Student: The target is a bacterial winged helix-turn-helix transcriptional regulator.

Target sequence: MAPASSAVDQAATLLKERIRELESELSKLQRALANLTDGRQGRRGPGRPRGSTSGATRRRRRRRGGTRADQAVKLIKQNPGITASEVARKMSIQPNYLYRVLGDLQKEGRVKKSGRSYTAT

Starting minibinder: SEAVLDAFENFQSDFYLKVKSPPERQWRLFKRAFRRFVKRMSLMELIALAPVVQEMNYSLRNLADLLRIILDEIERQAQ

Computed backbone of the complex, before any changes:
Amino acid sequence: MAPASSAVDQAATLLKERIRELESELSKLQRALANLTDGRQGRRGPGRPRGSTSGATRRRRRRRGGTRADQAVKLIKQNPGITASEVARKMSIQPNYLYRVLGDLQKEGRVKKSGRSYTAT
Amino acid sequence: SEAVLDAFENFQSDFYLKVKSPPERQWRLFKRAFRRFVKRMSLMELIALAPVVQEMNYSLRNLADLLRIILDEIERQAQ
């Protein structure tokens, strides 16, 4: 139908504008970083090598996921029928990560997914 | 729509993207899979997918990448 074609055109326009906004913001941040680096090139901190920071970050980021699973179960028990998006928002965590947590809980039998809703077993 | 969110959640579950800027190699693999994922969607589902992806915590660069993939498929199907 013609309405679907109009909606498609509008969505494409909005997406093009959104992408331009993101690229513009990224370019702006990159210029700001370059300006700070240029102005402080002679004052670069000798104690901040990129490799060292990456290694330390990797060691510090090695964490067990059990605590997040317990928090998710608690939220689901308190809010039967809650969605994954709602759980992520209440836990202040990234939705990308939550899918693994909920999948593990479902496999363990601690939660049950019904459509988009979760309940505790 | 919620059906599109469910589909994306299921798609994403095979990838362990714990950080908003994963290593380049992991990101390329994710994008390749995402291109195949969007090819299975209708135009209306693609339109609904854009806000779903924007709600995720991707870096500006990675979000722009995914939105471009969605836009490209919308334009391909609209031909």

Tutor: Every structure and every change in binding here is a computed prediction, not a measurement.

Student: What does the binder mutation A64K do in the first round?

Tutor: Predicted binding is stronger, and this becomes the running best. Ala64, on binder helix 4, touches only the target's Leu22, whereas lysine also reaches Ile19, Glu23 and Leu26. Its long carbon chain probably covers more of that hydrophobic surface, and its positive tip may suit the acidic Glu23.

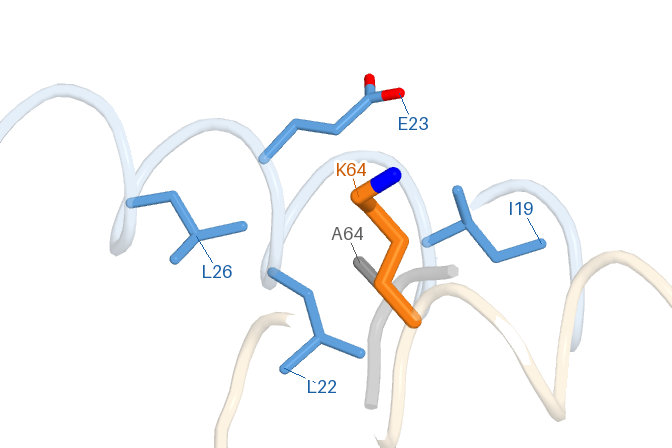
A64K with target Ile19, Leu22, Glu23 and Leu26; in close-ups the old side chain is gray, the new one orange and target residues blue. Each close-up shows one of several predicted models, with close polar atoms joined by dashes; the discussion ignores those that don't recur across predictions.

Student: What about L5H/L71I?

Tutor: Predicted affinity is far lower, so both are dropped. Leu71 on helix 4 nestles among the target's Ala12, Leu15, Lys16 and Ile19, while Leu5 on helix 1 only grazes target Ser85. The variant cannot be placed reliably. Isoleucine branches closer to the backbone and may fit that patch poorly, but the histidine could contribute too.

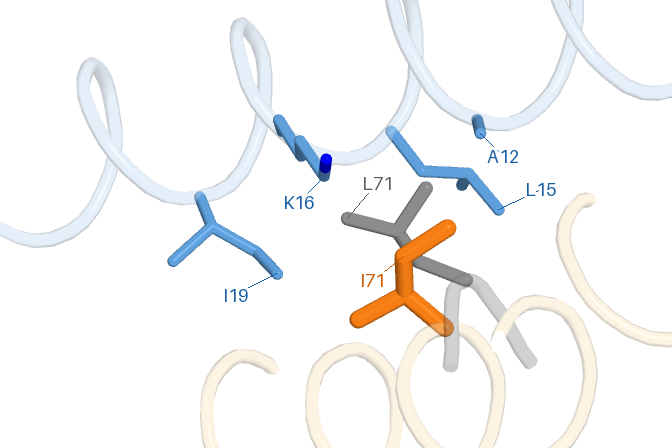
L71I with target Ala12, Leu15, Lys16 and Ile19.

Student: How does N10S fare?

Tutor: Predicted binding is about the same, and the running best keeps Asn10. This helix 1 residue brushes the target's Lys113, Gly115 and Arg116, and serine makes no lasting contact. Such light touches apparently cost little to lose.

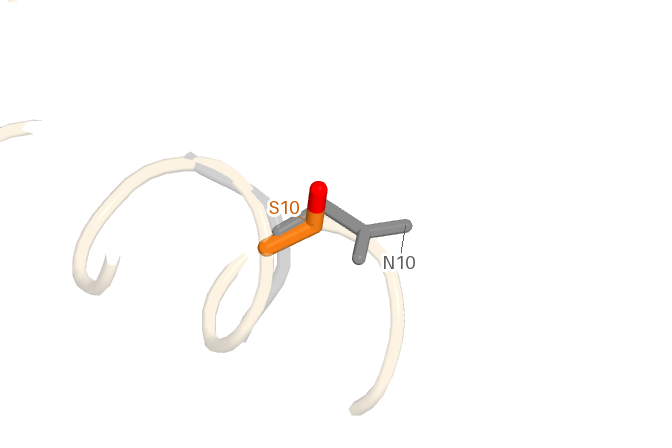
N10S, with the old binder laid onto the new pose and no target residue near enough to draw.

Student: And L17R/L60P?

Tutor: The pair gives higher predicted affinity and is carried forward. On helix 1, Leu17 skims target Asn96, and arginine finds no steady partner. On helix 4, proline rests against target Leu26 just as leucine does. The gains appear elsewhere: binder Leu5 and Glu9 meet target Arg116, and binder Ser13 meets target Tyr99. Proline often suits the start of a helix and might adjust how the binder sits, but neither mutation can be credited alone.

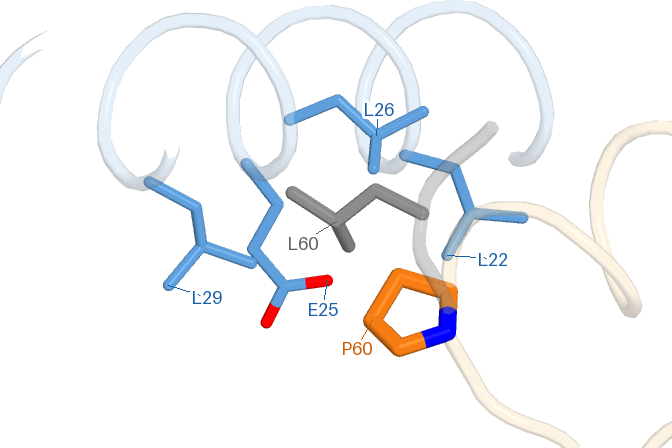
L60P with target Leu22, Glu25, Leu26 and Leu29.

Student: What happens with Q54S/L67W?

Tutor: Predicted binding is weaker, so the running best stands. Serine on helix 3 loses Gln54's hydrogen bond to target Arg18. Tryptophan on helix 4 keeps Leu67's target partners, Leu15, Arg18 and Ile19, and adds Leu22. Binder Glu55 and Met56 gain contacts too, while binder Glu9 loses its hydrogen bond to target Ser85. The lost bonds or the ring's bulk may outweigh the additions.

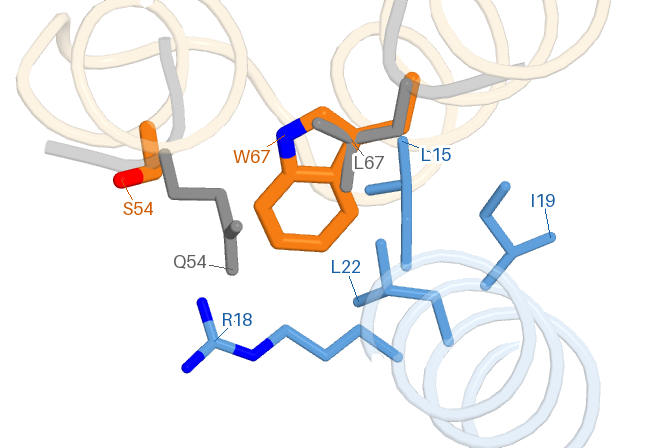
Q54S/L67W with target Leu15, Arg18, Ile19 and Leu22.

Student: D6E/E9D swaps two acids on helix 1. What follows?

Tutor: Predicted affinity is higher, and both join the running best. Glu6 still lies against target Arg116, though without Asp6's salt bridge. Asp9 also stays against Arg116, but trades Glu9's hydrogen bond to target Ser85 for one to Tyr99 and a salt bridge with Lys113. Binder Met56 also picks up target Pro95. The shorter acid at position 9 plausibly places its charge better, although the mutations are not separated.

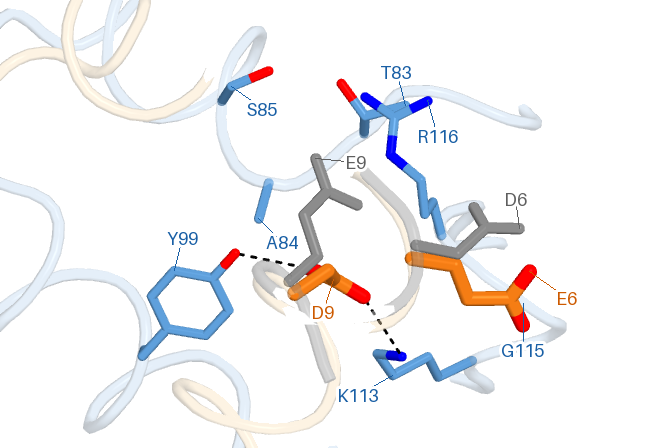
D6E/E9D with target Thr83, Ala84, Ser85, Tyr99, Lys113, Gly115 and Arg116.

Student: What does Q12V/L67D give?

Tutor: Much weaker predicted binding, and neither is kept. No dependable bound arrangement emerges, so only the old contacts offer clues. Valine on helix 1 cannot reproduce Gln12's hydrogen bond to target Tyr99. Aspartate would put a charge beside the target's hydrophobic Leu15 and Ile19, a likely penalty even with Arg18 nearby.

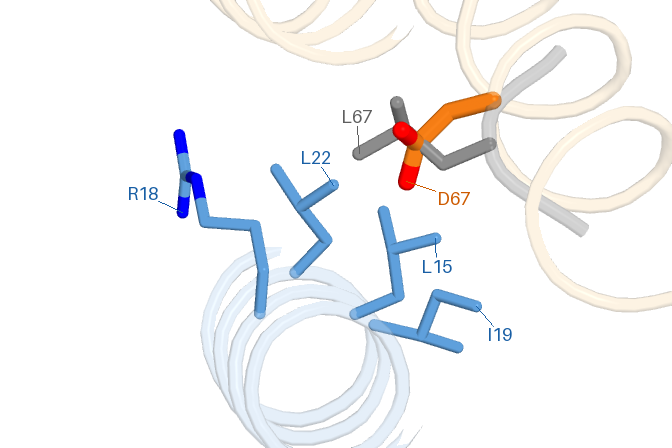
L67D laid onto the earlier design's pose, with target Leu15, Arg18, Ile19 and Leu22.

Student: How about M56G?

Tutor: Predicted affinity hardly moves, and Met56 stays. This binder loop residue leans on the target's Ser85 and Pro95, and glycine gives up both contacts, suggesting that they contribute little.

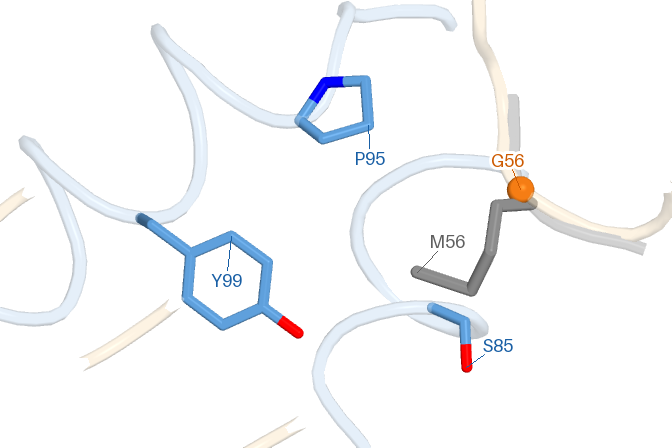
M56G with target Ser85, Pro95 and Tyr99.

Student: What comes of L67H/L71F?

Tutor: Predicted binding is far weaker, and the pair is discarded. His67 holds none of leucine's contacts, and Phe71 leaves the patch around target Leu15 and Ile19 for Leu22. Binder Ile47, Ala50 and Pro60 also lose their respective grips on target Val8, Leu15 and Leu26. One or both rings probably disrupt the close fit between the helices.

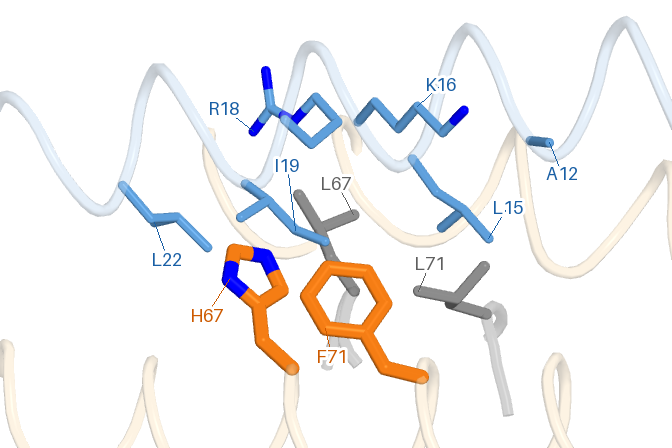
L67H/L71F with target Ala12, Leu15, Lys16, Arg18, Ile19 and Leu22.

Student: And M44L/A50V, on helix 3?

Tutor: These leave predicted affinity essentially unchanged and are not adopted. Position 44 has no stable target contact with either side chain, and Val50 touches target Leu15 as alanine does. There seems to be room for valine, but little reward.

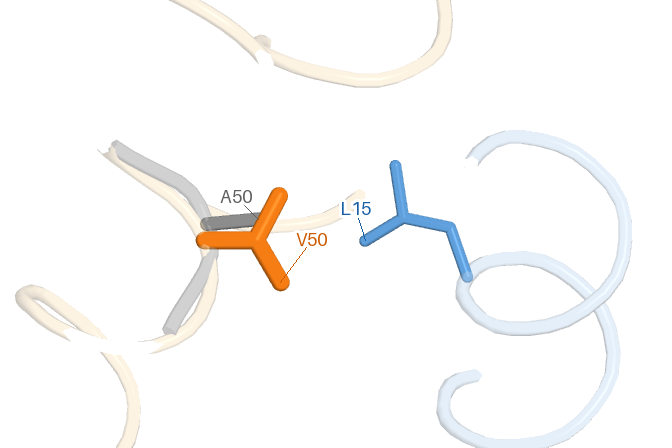
A50V with target Leu15.

Student: What about M56W/Y58I, in the loop before helix 4?

Tutor: Predicted binding stays level, so the running best is unchanged. Tryptophan keeps the target's Ser85 and Pro95 and adds Ala84, Ala88, Leu98 and Tyr99, while Ile58 touches Pro95 as tyrosine does. Binder Tyr16 gains target Pro95, but binder Gln12 loses its hydrogen bond to Tyr99. The gains and the loss may cancel.

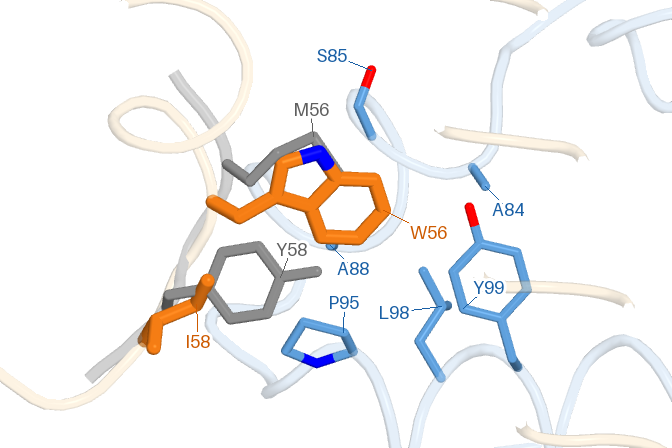
M56W/Y58I with target Ala84, Ser85, Ala88, Pro95, Leu98 and Tyr99.

Student: How does the round with I47Y/K64R go?

Tutor: There is no clear change in predicted affinity, and neither is retained. Ile47 on helix 3 touches the target's Ala7, Val8 and Ala11, but tyrosine touches only Ala11. Arg64 keeps target Leu22 and forms a salt bridge with Glu23, yet lets go of Leu26. The new charge pair may merely offset the lost packing.

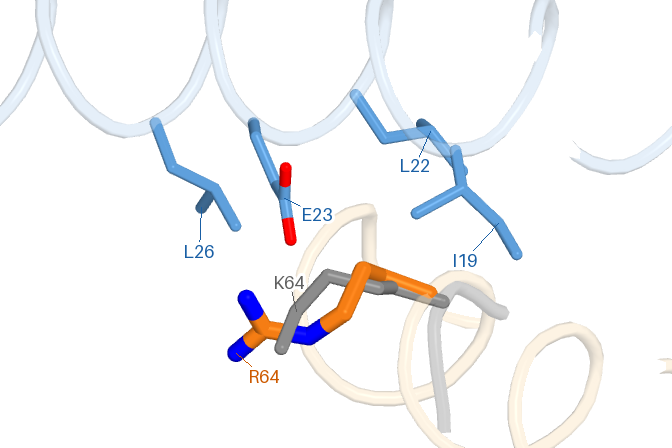
K64R with target Ile19, Leu22, Glu23 and Leu26.

Student: What is the effect of D9V/Y16S?

Tutor: Predicted affinity is much lower, so both are set aside. Val9 touches target Ala84 instead of Tyr99, Lys113 and Arg116. Further along helix 1, Tyr16 lies against target Asn96 and Tyr99, whereas serine scarcely reaches Tyr99. The binder shifts, and its Leu5, Gln12 and Met56 lose interactions as well. Removing the acid and the ring together probably unseats this helix.

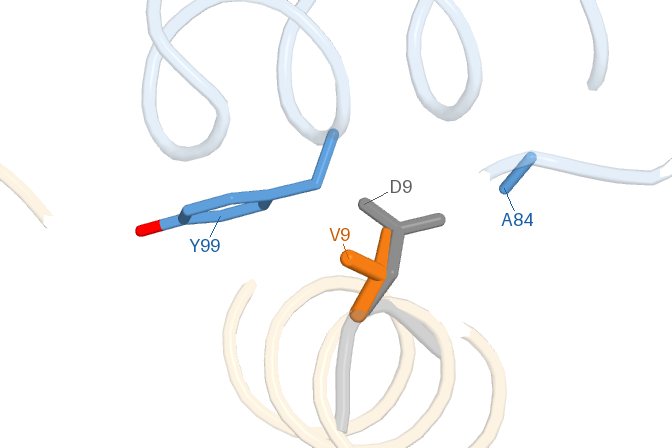
D9V with target Ala84 and Tyr99, the old binder laid onto the new pose.

Student: And I47V by itself?

Tutor: Predicted binding is much as before, and Ile47 remains. The smaller valine loses target Ala7 but keeps Val8 and Ala11, which appears to be enough.

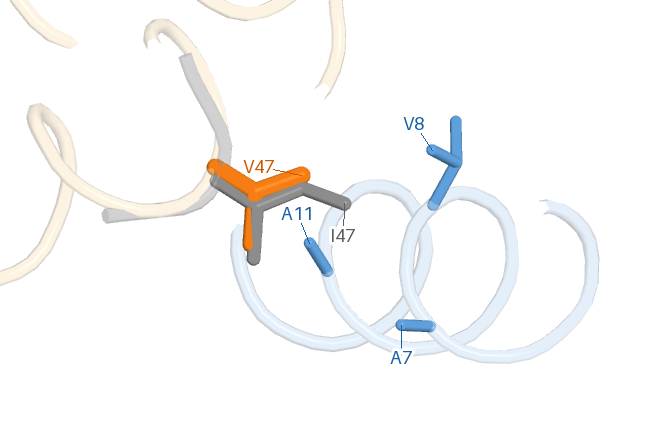
I47V with target Ala7, Val8 and Ala11.

Student: What does D9N/L71V do?

Tutor: It makes predicted binding far weaker and is not kept. There is no trustworthy pose to inspect. Asparagine resembles Asp9 in shape but lacks the charge to pair with target Lys113, and valine has less reach than Leu71 toward target Leu15 and Ile19. Either or both could be responsible.

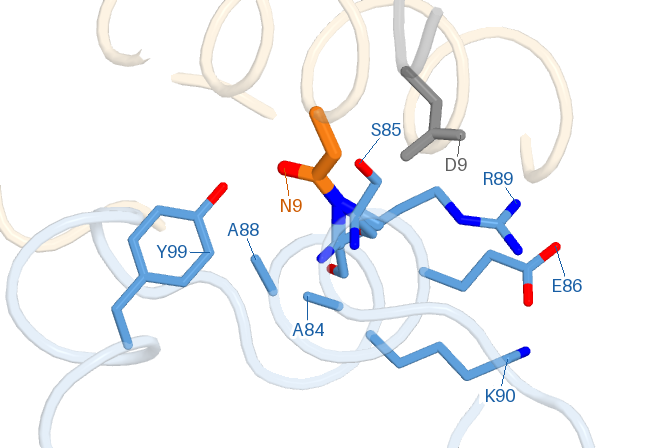
D9N with target Ala84, Ser85, Glu86, Ala88, Arg89, Lys90 and Tyr99.

Student: How does S21G/Y58I turn out?

Tutor: Predicted affinity is higher, making this the running best. Loop position 21 has no persistent target contact before or after, and position 58 stays on target Pro95. Binder Tyr16 gains Pro95 and binder Gln26 gains a hydrogen bond to target Asn96, while binder Met56 loses target Ser85. Contacts at the mutated positions do not explain the result. Glycine might let the neighboring helices settle, but Y58I's earlier appearance is alongside M56W, so neither mutation is isolated.

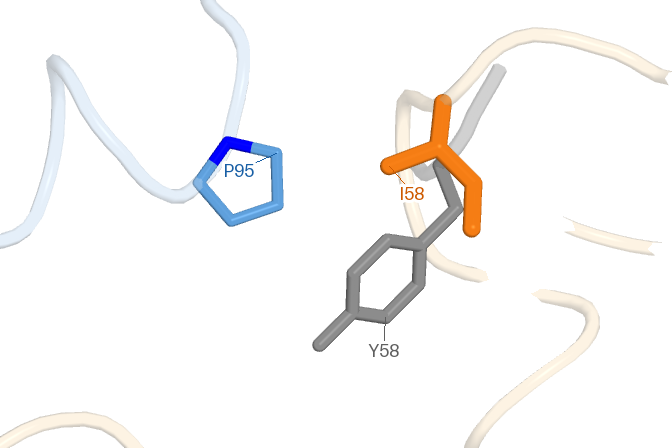
Y58I with target Pro95.

Student: What happens with D9P?

Tutor: Predicted binding is much weaker, and Asp9 stays. Proline holds none of aspartate's contacts with target Tyr99, Lys113 and Arg116. The binder moves, its Glu6 leaving Arg116 and its Gln12 and Ser13 no longer resting on Tyr99. Proline can also distort a helix, so the missing charge may be only part of the cause.

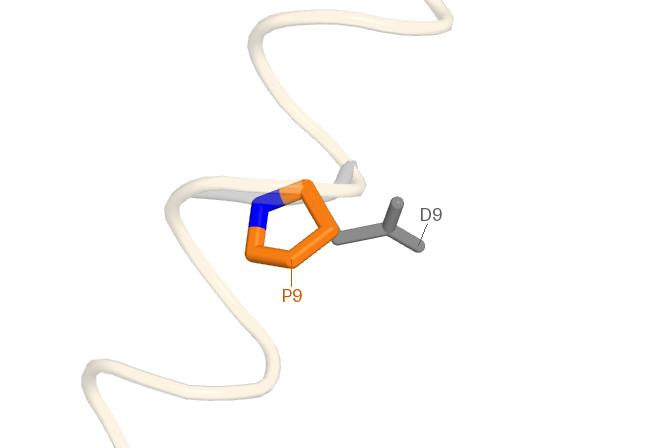
D9P, with the old binder laid onto the new pose and no target residue near enough to draw.

Student: And N57D?

Tutor: Far lower predicted affinity, so the running best keeps Asn57. This loop residue sits against target Ile93 and hydrogen-bonds to its backbone, while aspartate only grazes the stretch from Ser92 to Pro95. Asparagine's amide probably donates a hydrogen bond to a backbone carbonyl, which a charged aspartate cannot do.

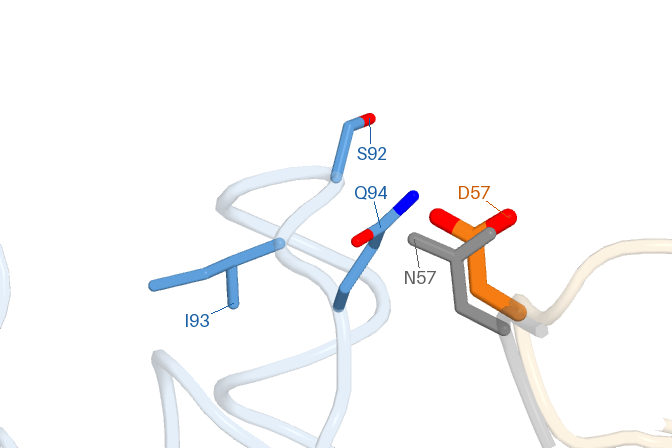
N57D with target Ser92, Ile93 and Gln94.

Student: Which design is best overall?

Tutor: The one carrying D6E/E9D/L17R/S21G/Y58I/L60P/A64K. Its predicted binding is far stronger than the starting design's, and its interface is modelled with confidence.

Final sequence: SEAVLEAFDNFQSDFYRKVKGPPERQWRLFKRAFRRFVKRMSLMELIALAPVVQEMNISPRNLKDLLRIILDEIERQAQ

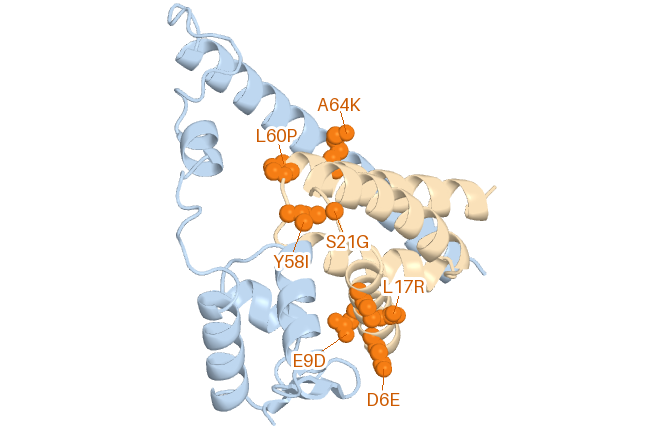
The whole final complex, with the target pale blue, the binder pale orange and side chains that differ from the start as orange spheres.

Student: So what does this target want from a binder?

Tutor: The predictions favor holding two surfaces. One is the target helix running from Val8 to Leu26. There the binder does best with leucines at 67 and 71 against target Leu15 and Ile19, and a long, positively tipped side chain at 64 near target Leu22 and Glu23. Binder Gln54 and Glu75 add polar links to target Arg18 and Lys16, respectively.

The other surface includes the target's Ile93, Pro95, Tyr99, Lys113 and Arg116. It favors a short acid at binder position 9 and an amide at 57, with binder Gln12 and Tyr16 gathered around target Tyr99. Binder positions 10, 44, 47, 50 and 56 tolerate the substitutions tried.

The predictions argue most directly against proline at 9 and aspartate at 57. Every variant that removes the acid at 9 or replaces Leu67 or Leu71 also has weaker predicted binding, although the leucines are never mutated alone. Nor do the predictions favor bulk for its own sake: neither tryptophan variant improves, despite touching more of the target.